# Side-chain replacements in a minibinder for a Rho-binding antiterminator

The starting design was a helical minibinder of 94 residues, modelled against a Rho-binding antiterminator from Cytophagales, whose sequence here may cover only one domain. Nothing was measured experimentally: structures and binding effects alike were computed.

Target sequence: MLTPFETKIHECLISKRYSKITYFNEYQEFHSVDALIKSIGNHEDSDTIILSTGDEIRLEKVISINGQYAENYKHIEDFTCDC

Starting binder: SSEERWERNLRRFVENLVNKLAEMFGWSEELKREMIREFMEIVRELRRLSPRERVNFAERRLNRISEIVRELSANLRQIIIVMFLMFLHEHANQ

The binder used three helices. Helix 1 gathered Leu17, Lys20, Leu21 and Met24 around Phe79, in a helical segment of the target. Helix 4 approached the same ring with Leu76, Ile79 and Met83, then crossed the target's strand residues Phe24, Ile63 and Phe30 with Val82, Leu85, Met86 and His89. From helix 3, Pro51, Arg52 and Val55 met the target's Phe24 and its stretch from Tyr27 to Glu29.

Each variant was built from, and compared with, the reference: the best design up to that point, initially the starting binder. All replacements were in the binder.

## The strand surface and its surroundings

The variant p.Leu85Phe came out behind in the prediction. Leucine had rested against target Phe24 and Phe30, and phenylalanine touched the same rings. The contacts alone did not explain the setback, though a larger, stiffer side chain may have fitted less comfortably.

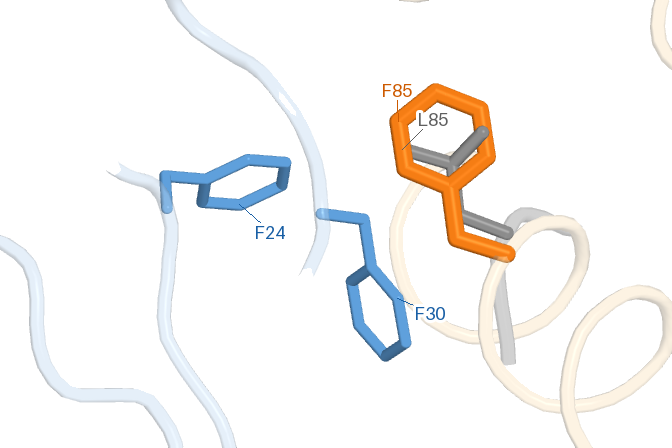
Binder p.Leu85Phe beside target Phe24 and Phe30, with the old side chain gray, the new one orange and target residues blue. Dashes in these pictures mark polar contacts in a single prediction; the description keeps to bonds found in a majority of the models.

Together, p.Lys20Leu and p.Arg52Thr were predicted to diminish binding greatly. Leu20 still met target Phe79, but Thr52 gave up arginine's contact with target Tyr27 and its salt bridge to target Glu29, merely touching the latter. Losing that charge pair was a plausible cause, although the replacements were not separated.

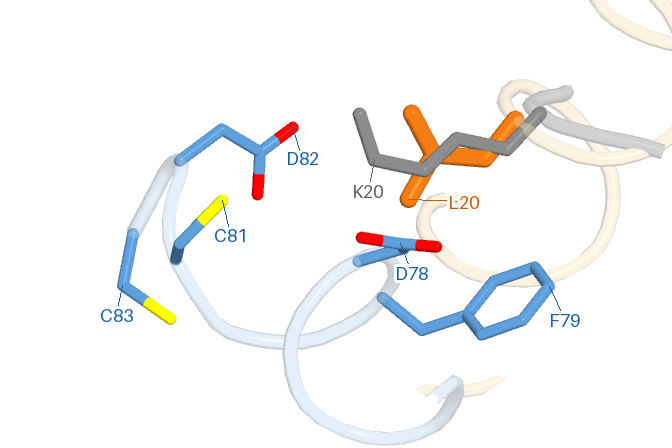
Binder p.Lys20Leu near target Asp78, Phe79 and Cys81.

Combining p.Val82Met with p.Met86Arg was predicted to destabilize the complex severely. Val82 had nestled among target Phe24, Ile63, Tyr73 and Ile76, while Met86 lay against target Phe30. The variant could not be placed reliably on the target, so its contacts were unknown. Crowding at 82 or a charge on the nonpolar surface at 86 could have been responsible.

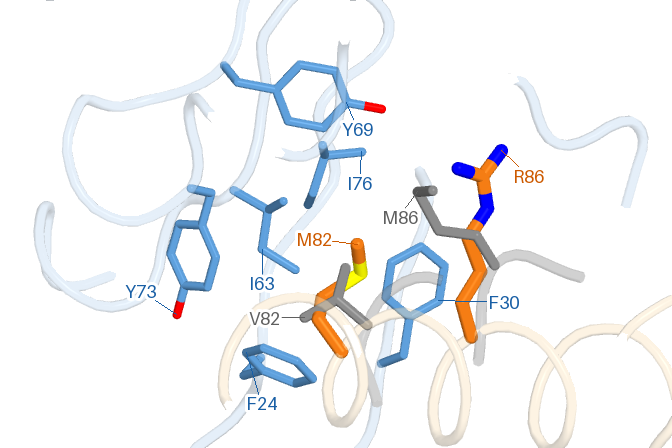
Binder p.Val82Met and p.Met86Arg with target Phe24, Phe30, Ile63, Tyr73 and Ile76.

The pair p.Pro51Glu and p.Leu85Tyr fell behind in the prediction. Tyr85 kept leucine's partners, target Phe24 and Phe30, while Glu51 put a negative charge beside target Glu29, where proline had been neutral. Binder Arg52 also lost its packing against target Tyr27 and Glu29, and binder Val55 left target Phe24. Both charge repulsion and aromatic bulk may have contributed.

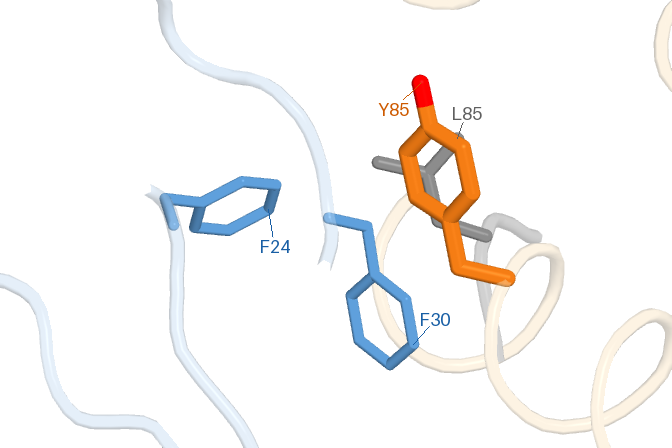
Binder p.Leu85Tyr beside target Phe24 and Phe30.

## Around target Phe79 and along helix 4

The variant carrying p.Met24Arg and p.Leu76Phe was predicted to boost binding. Both positions stayed in contact with target Phe79, and Arg24 added a salt bridge to target Asp78. Arginine suited this spot chemically, since its long stem could lie along a ring while its charged tip reached an acid. The credit could not be divided between the replacements, and both entered the new reference.

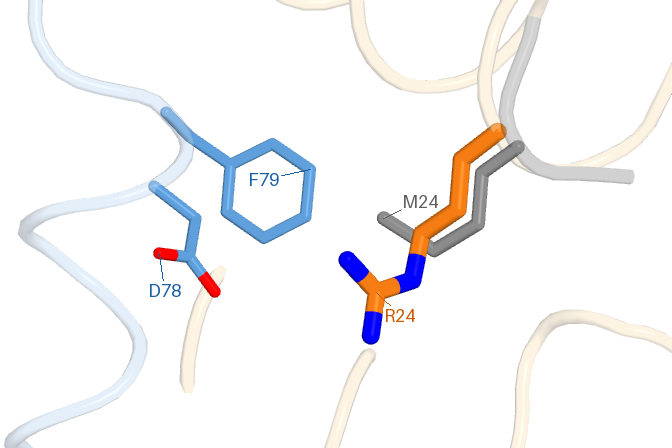
Binder p.Met24Arg beside target Asp78 and Phe79.

With p.Leu17Met and p.Leu21Asp, the complex was predicted to be less stable. Both leucines had bordered target Phe79; Met17 made no consistent contact with the target, and Asp21 only grazed the ring. Binder Arg24 lost its salt bridge, and binder Lys20 lost a hydrogen bond that it made in the reference to the backbone of target Thr80. Thinning the nonpolar cover apparently unsettled the neighboring polar contacts.

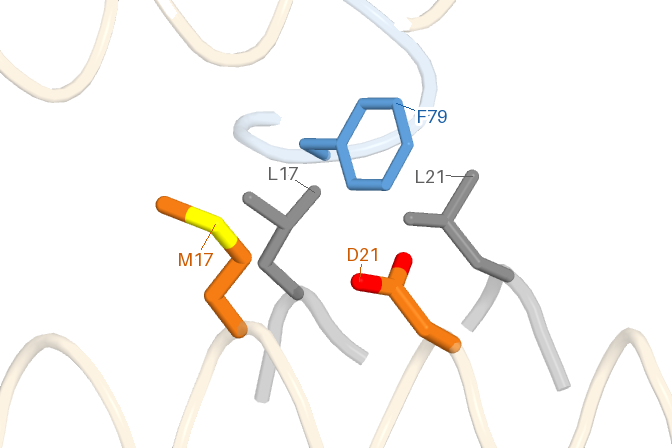
Binder p.Leu17Met and p.Leu21Asp around target Phe79.

The replacement p.Val82Ala left predicted binding about the same, and the reference stood. Alanine retained target Tyr73 but no longer reached target Phe24, Ile63 or Ile76. Binder Met86 gained a contact with target Ile76, perhaps compensating. Valine's many neighbors had evidently not made it indispensable.

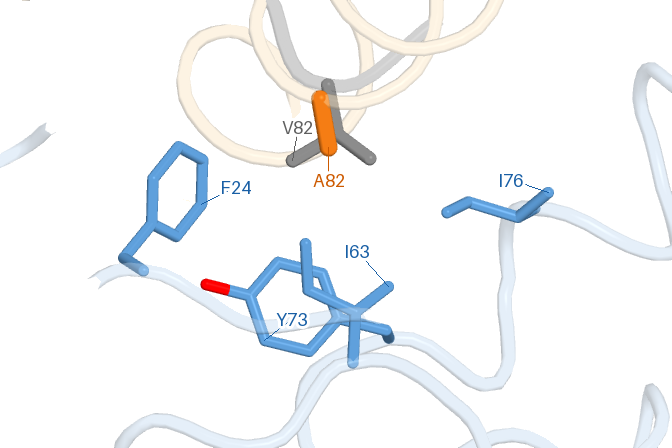
Binder p.Val82Ala among target Phe24, Ile63, Tyr73 and Ile76.

The combination of p.Phe76Met and p.Leu85Ile came out level in the prediction and was not adopted. Methionine took over the contact with target Phe79, and isoleucine those with target Phe24 and Phe30. Unless opposing effects cancelled, position 76 did not need a ring, and position 85 accepted another aliphatic residue of leucine's size.

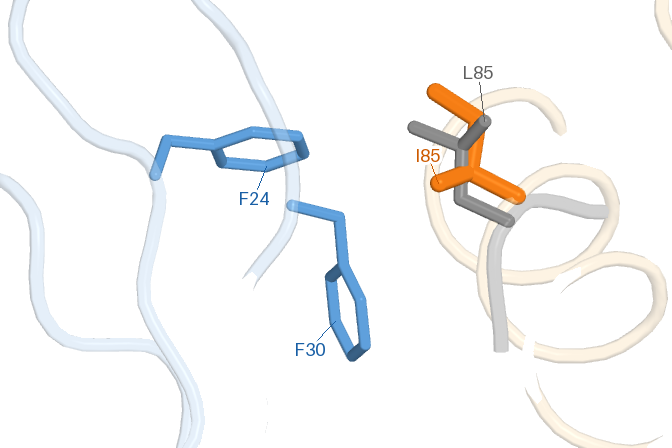
Binder p.Leu85Ile against target Phe24 and Phe30.

Introducing p.Lys20Asp with p.Leu21Met was predicted to diminish binding. Asp20 still touched target Phe79 but lacked lysine's hydrogen bond to the target Thr80 backbone, and Met21 only brushed the ring that leucine had covered. The bridge from binder Arg24 to target Asp78 disappeared, possibly disturbed by the added negative charge. A new salt bridge between binder Glu90 and the target's own Lys20 did not make up the difference.

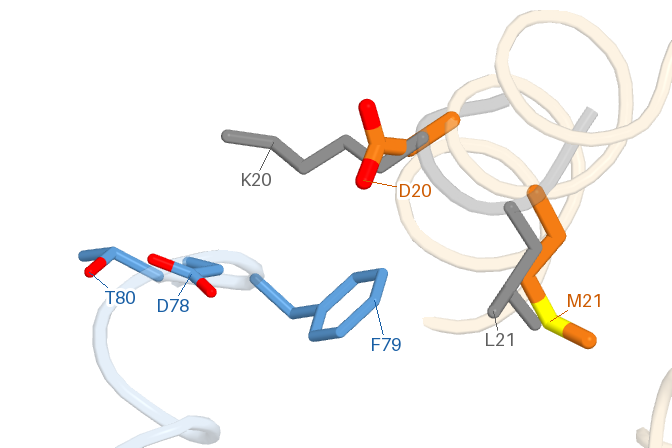
Binder p.Lys20Asp and p.Leu21Met near target Asp78, Phe79 and Thr80.

The prediction placed p.Leu21His with p.His89Leu behind the reference. His21 made only marginal contact with target Phe79, while Leu89 kept target Phe30 but lost histidine's contact with target Ser32. Polarity had thus moved toward an aromatic ring and away from a serine, and either mismatch could have mattered.

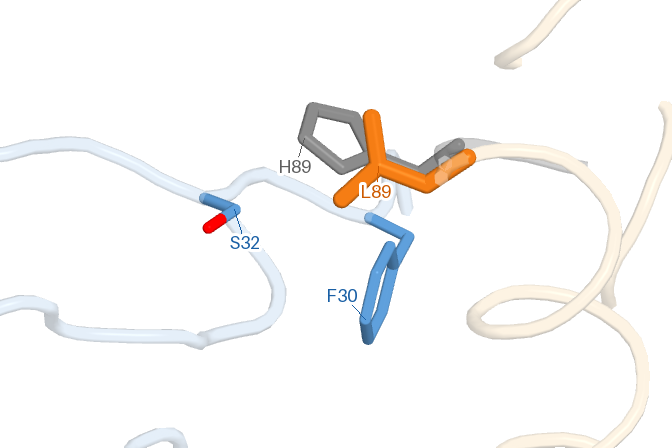
Binder p.His89Leu beside target Phe30 and Ser32.

The replacements p.Leu17Gln and p.Leu21Ile were predicted to destabilize the complex. Gln17 exchanged leucine's nonpolar contact with target Phe79 for a hydrogen bond to that residue's backbone, while Ile21 remained against the ring. The bond may have been poor payment for the lost packing, or isoleucine's different branching may have fitted less well.

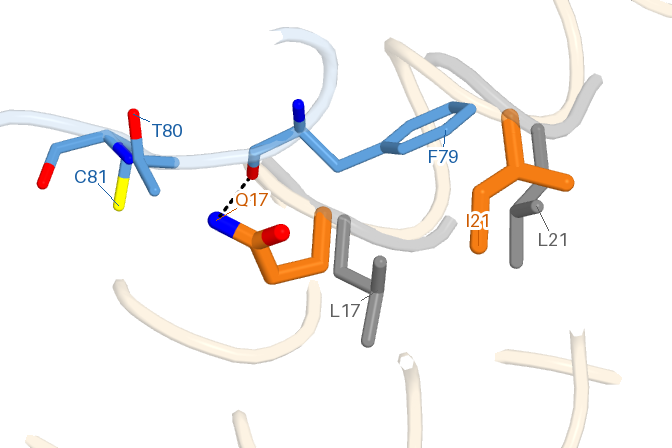
Binder p.Leu17Gln and p.Leu21Ile near target Phe79, Thr80 and Cys81.

On its own, p.Met83Arg came out behind in the prediction. Methionine had lain against target Ile76 and Phe79. Arginine kept Ile76, reached target Thr80 and bonded to the Phe79 backbone, but no longer packed against Phe79; binder Val82 also lost touch with target Ile63. This partly enclosed site seemed to prefer a flexible nonpolar chain to a charged hydrogen-bond donor.

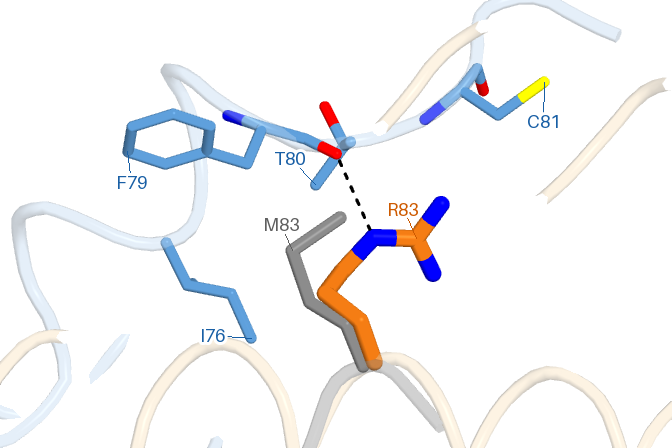
Binder p.Met83Arg among target Ile76, Phe79, Thr80 and Cys81.

Pairing p.Lys20Leu with p.Leu85Ile was predicted to weaken binding. Ile85 preserved the contacts with target Phe24 and Phe30. Leu20 stayed beside target Phe79 but could not reproduce lysine's bond to the target Thr80 backbone, and binder Arg24 lost its bridge to target Asp78. Because Ile85 had appeared in a neutral variant, position 20 was the likelier cause.

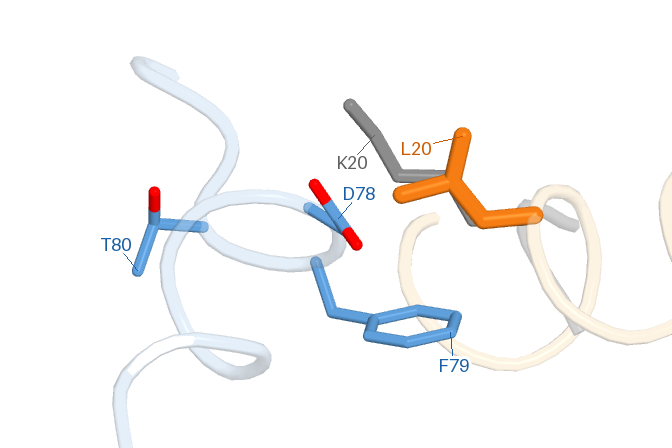
Binder p.Lys20Leu near target Asp78, Phe79 and Thr80.

The single replacement p.Arg24Ile was predicted to destabilize the complex. Isoleucine maintained contact with target Phe79 but could not form the salt bridge to target Asp78. Binder Lys20 gained a hydrogen bond to the Asp78 backbone, without restoring the balance. This comparison isolated position 24 and supported the inference that arginine's charge had contributed to the earlier gain.

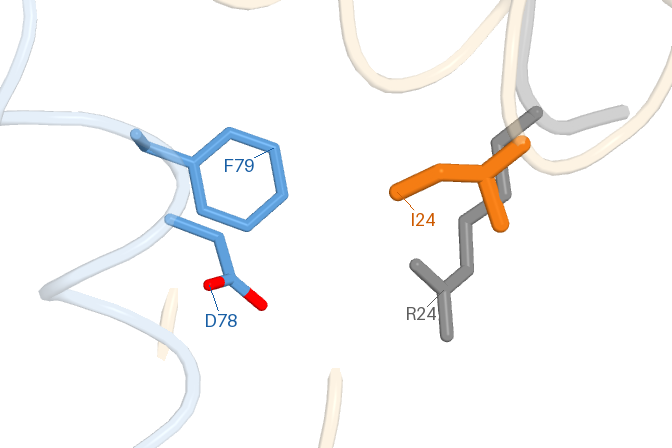
Binder p.Arg24Ile beside target Asp78 and Phe79.

## Helix 4 and the flanking contacts

For p.Met86His, the prediction was diminished binding. Histidine touched target Phe30 as methionine had, and binder Glu90 gained a salt bridge to target Lys20, so the contacts offered no clear explanation. A rigid polar ring may have matched the nonpolar surface less well than a pliable methionine.

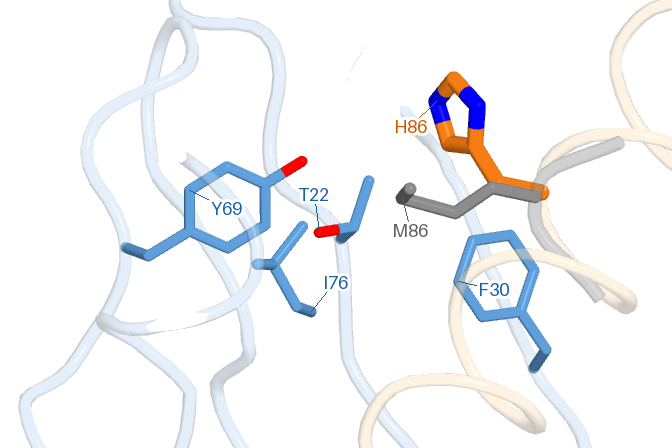
Binder p.Met86His with target Thr22, Phe30, Tyr69 and Ile76.

The replacement p.Ile79Glu came out ahead in the prediction and joined the reference. Isoleucine had touched target His75, Ile76 and Phe79. Glutamate left Phe79, added target Tyr73, and formed hydrogen bonds to the backbone of target Lys74 and His75 and to the His75 side chain. These residues began a target helix, where exposed backbone NH groups typically welcome a carboxylate. Such capping probably outweighed the lost ring contact and the loss of binder Lys20's bond to target Thr80.

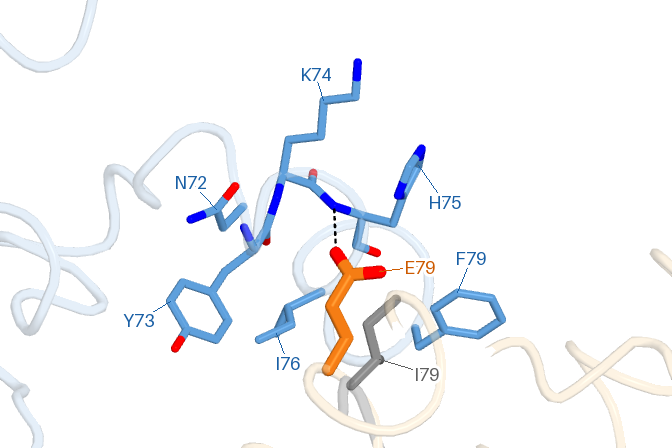
Binder p.Ile79Glu beside target Tyr73, Lys74, His75, Ile76 and Phe79.

Against this reference, p.Leu21Gln with p.Leu85Ile was predicted to diminish binding. Gln21 still met target Phe79, and Ile85 still met target Phe24 and Phe30. However, binder Arg24 lost both its bridge to target Asp78 and its contact with target Phe79. Given the earlier tolerance of Ile85, this suggested that Leu21 helped hold the arginine in place.

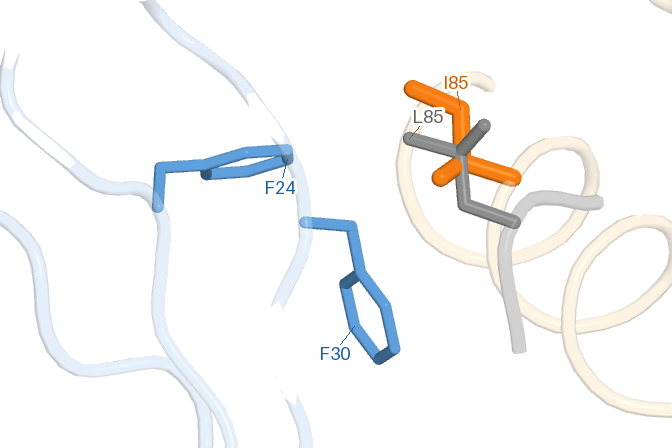
Binder p.Leu85Ile next to target Phe24 and Phe30.

Predicted stability was essentially unchanged by p.Pro51Leu, and proline was retained. Leucine touched target Glu29 just as proline had. The position seemed able to accept another uncharged side chain, in contrast to the possible repulsion from glutamate.

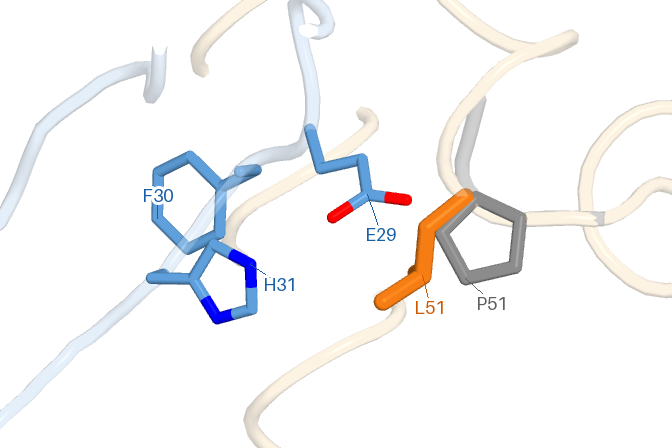
Binder p.Pro51Leu near target Glu29, Phe30 and His31.

The variant with p.Lys20Arg and p.Met83Gln fell far behind in the prediction. Lys20, which in this reference bonded to the backbone of target Cys81, gave way to an arginine that bonded to the backbone of target Asp78 and Thr80 and lay against Asp78 and Phe79. Gln83 kept only target Ile76, losing methionine's contacts with target Phe79 and Thr80. Elsewhere, binder Arg24, Pro51 and Glu79 lost packing against target Phe79, Glu29 and Tyr73, respectively. A polar residue at 83 was again suspect, but Arg20 could have shared the blame.

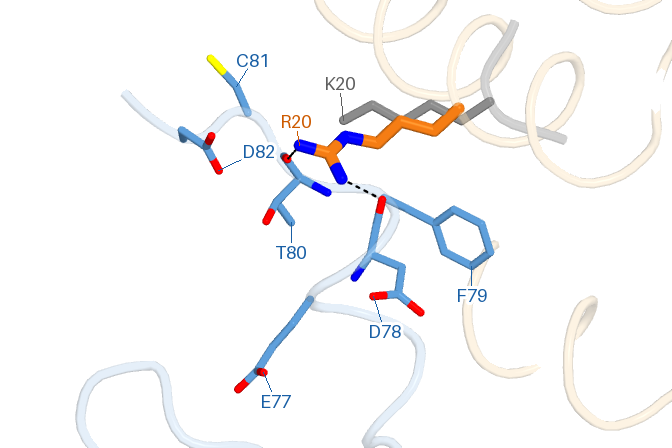
Binder p.Lys20Arg near target Asp78, Phe79, Thr80 and Cys81.

## The interface as a whole

The best design carried p.Met24Arg, p.Leu76Phe and p.Ile79Glu. It came out far ahead of the starting binder in the prediction, and its interface was modelled with confidence.

Final binder: SSEERWERNLRRFVENLVNKLAERFGWSEELKREMIREFMEIVRELRRLSPRERVNFAERRLNRISEIVRELSANFRQEIIVMFLMFLHEHANQ

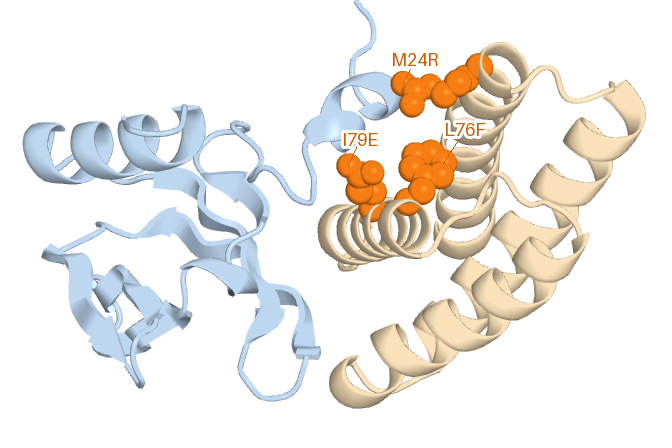
The whole final complex, with the target pale blue, the binder pale orange and side chains that differ from the start as orange spheres.

The predictions favored a nonpolar enclosure for target Phe79, built from binder Leu17, Leu21, Met83 and a hydrophobic residue at 76, either phenylalanine or methionine. Every variant that altered 17 or 21 fell behind, although neither position was changed alone. Around this core they favored well-placed charges: binder Arg24 against target Asp78, Glu79 at the start of the target helix bearing Lys74 and His75, and Lys20 within reach of the target backbone. Binder Arg52 opposite target Glu29 also appeared worth keeping, on less direct evidence.

On the strand surface around target Phe24 and Phe30, the predictions favored valine or alanine at binder position 82, leucine or isoleucine at 85, methionine at 86 and, tentatively, histidine at 89. They argued against aromatic bulk at 85, polar residues at 83 or 86 and, with less certainty, an acid at 20 or 51. New hydrogen bonds did not guarantee an advantage: the favored polar groups were those that met a complementary partner while leaving most of the enclosure around target Phe79 intact.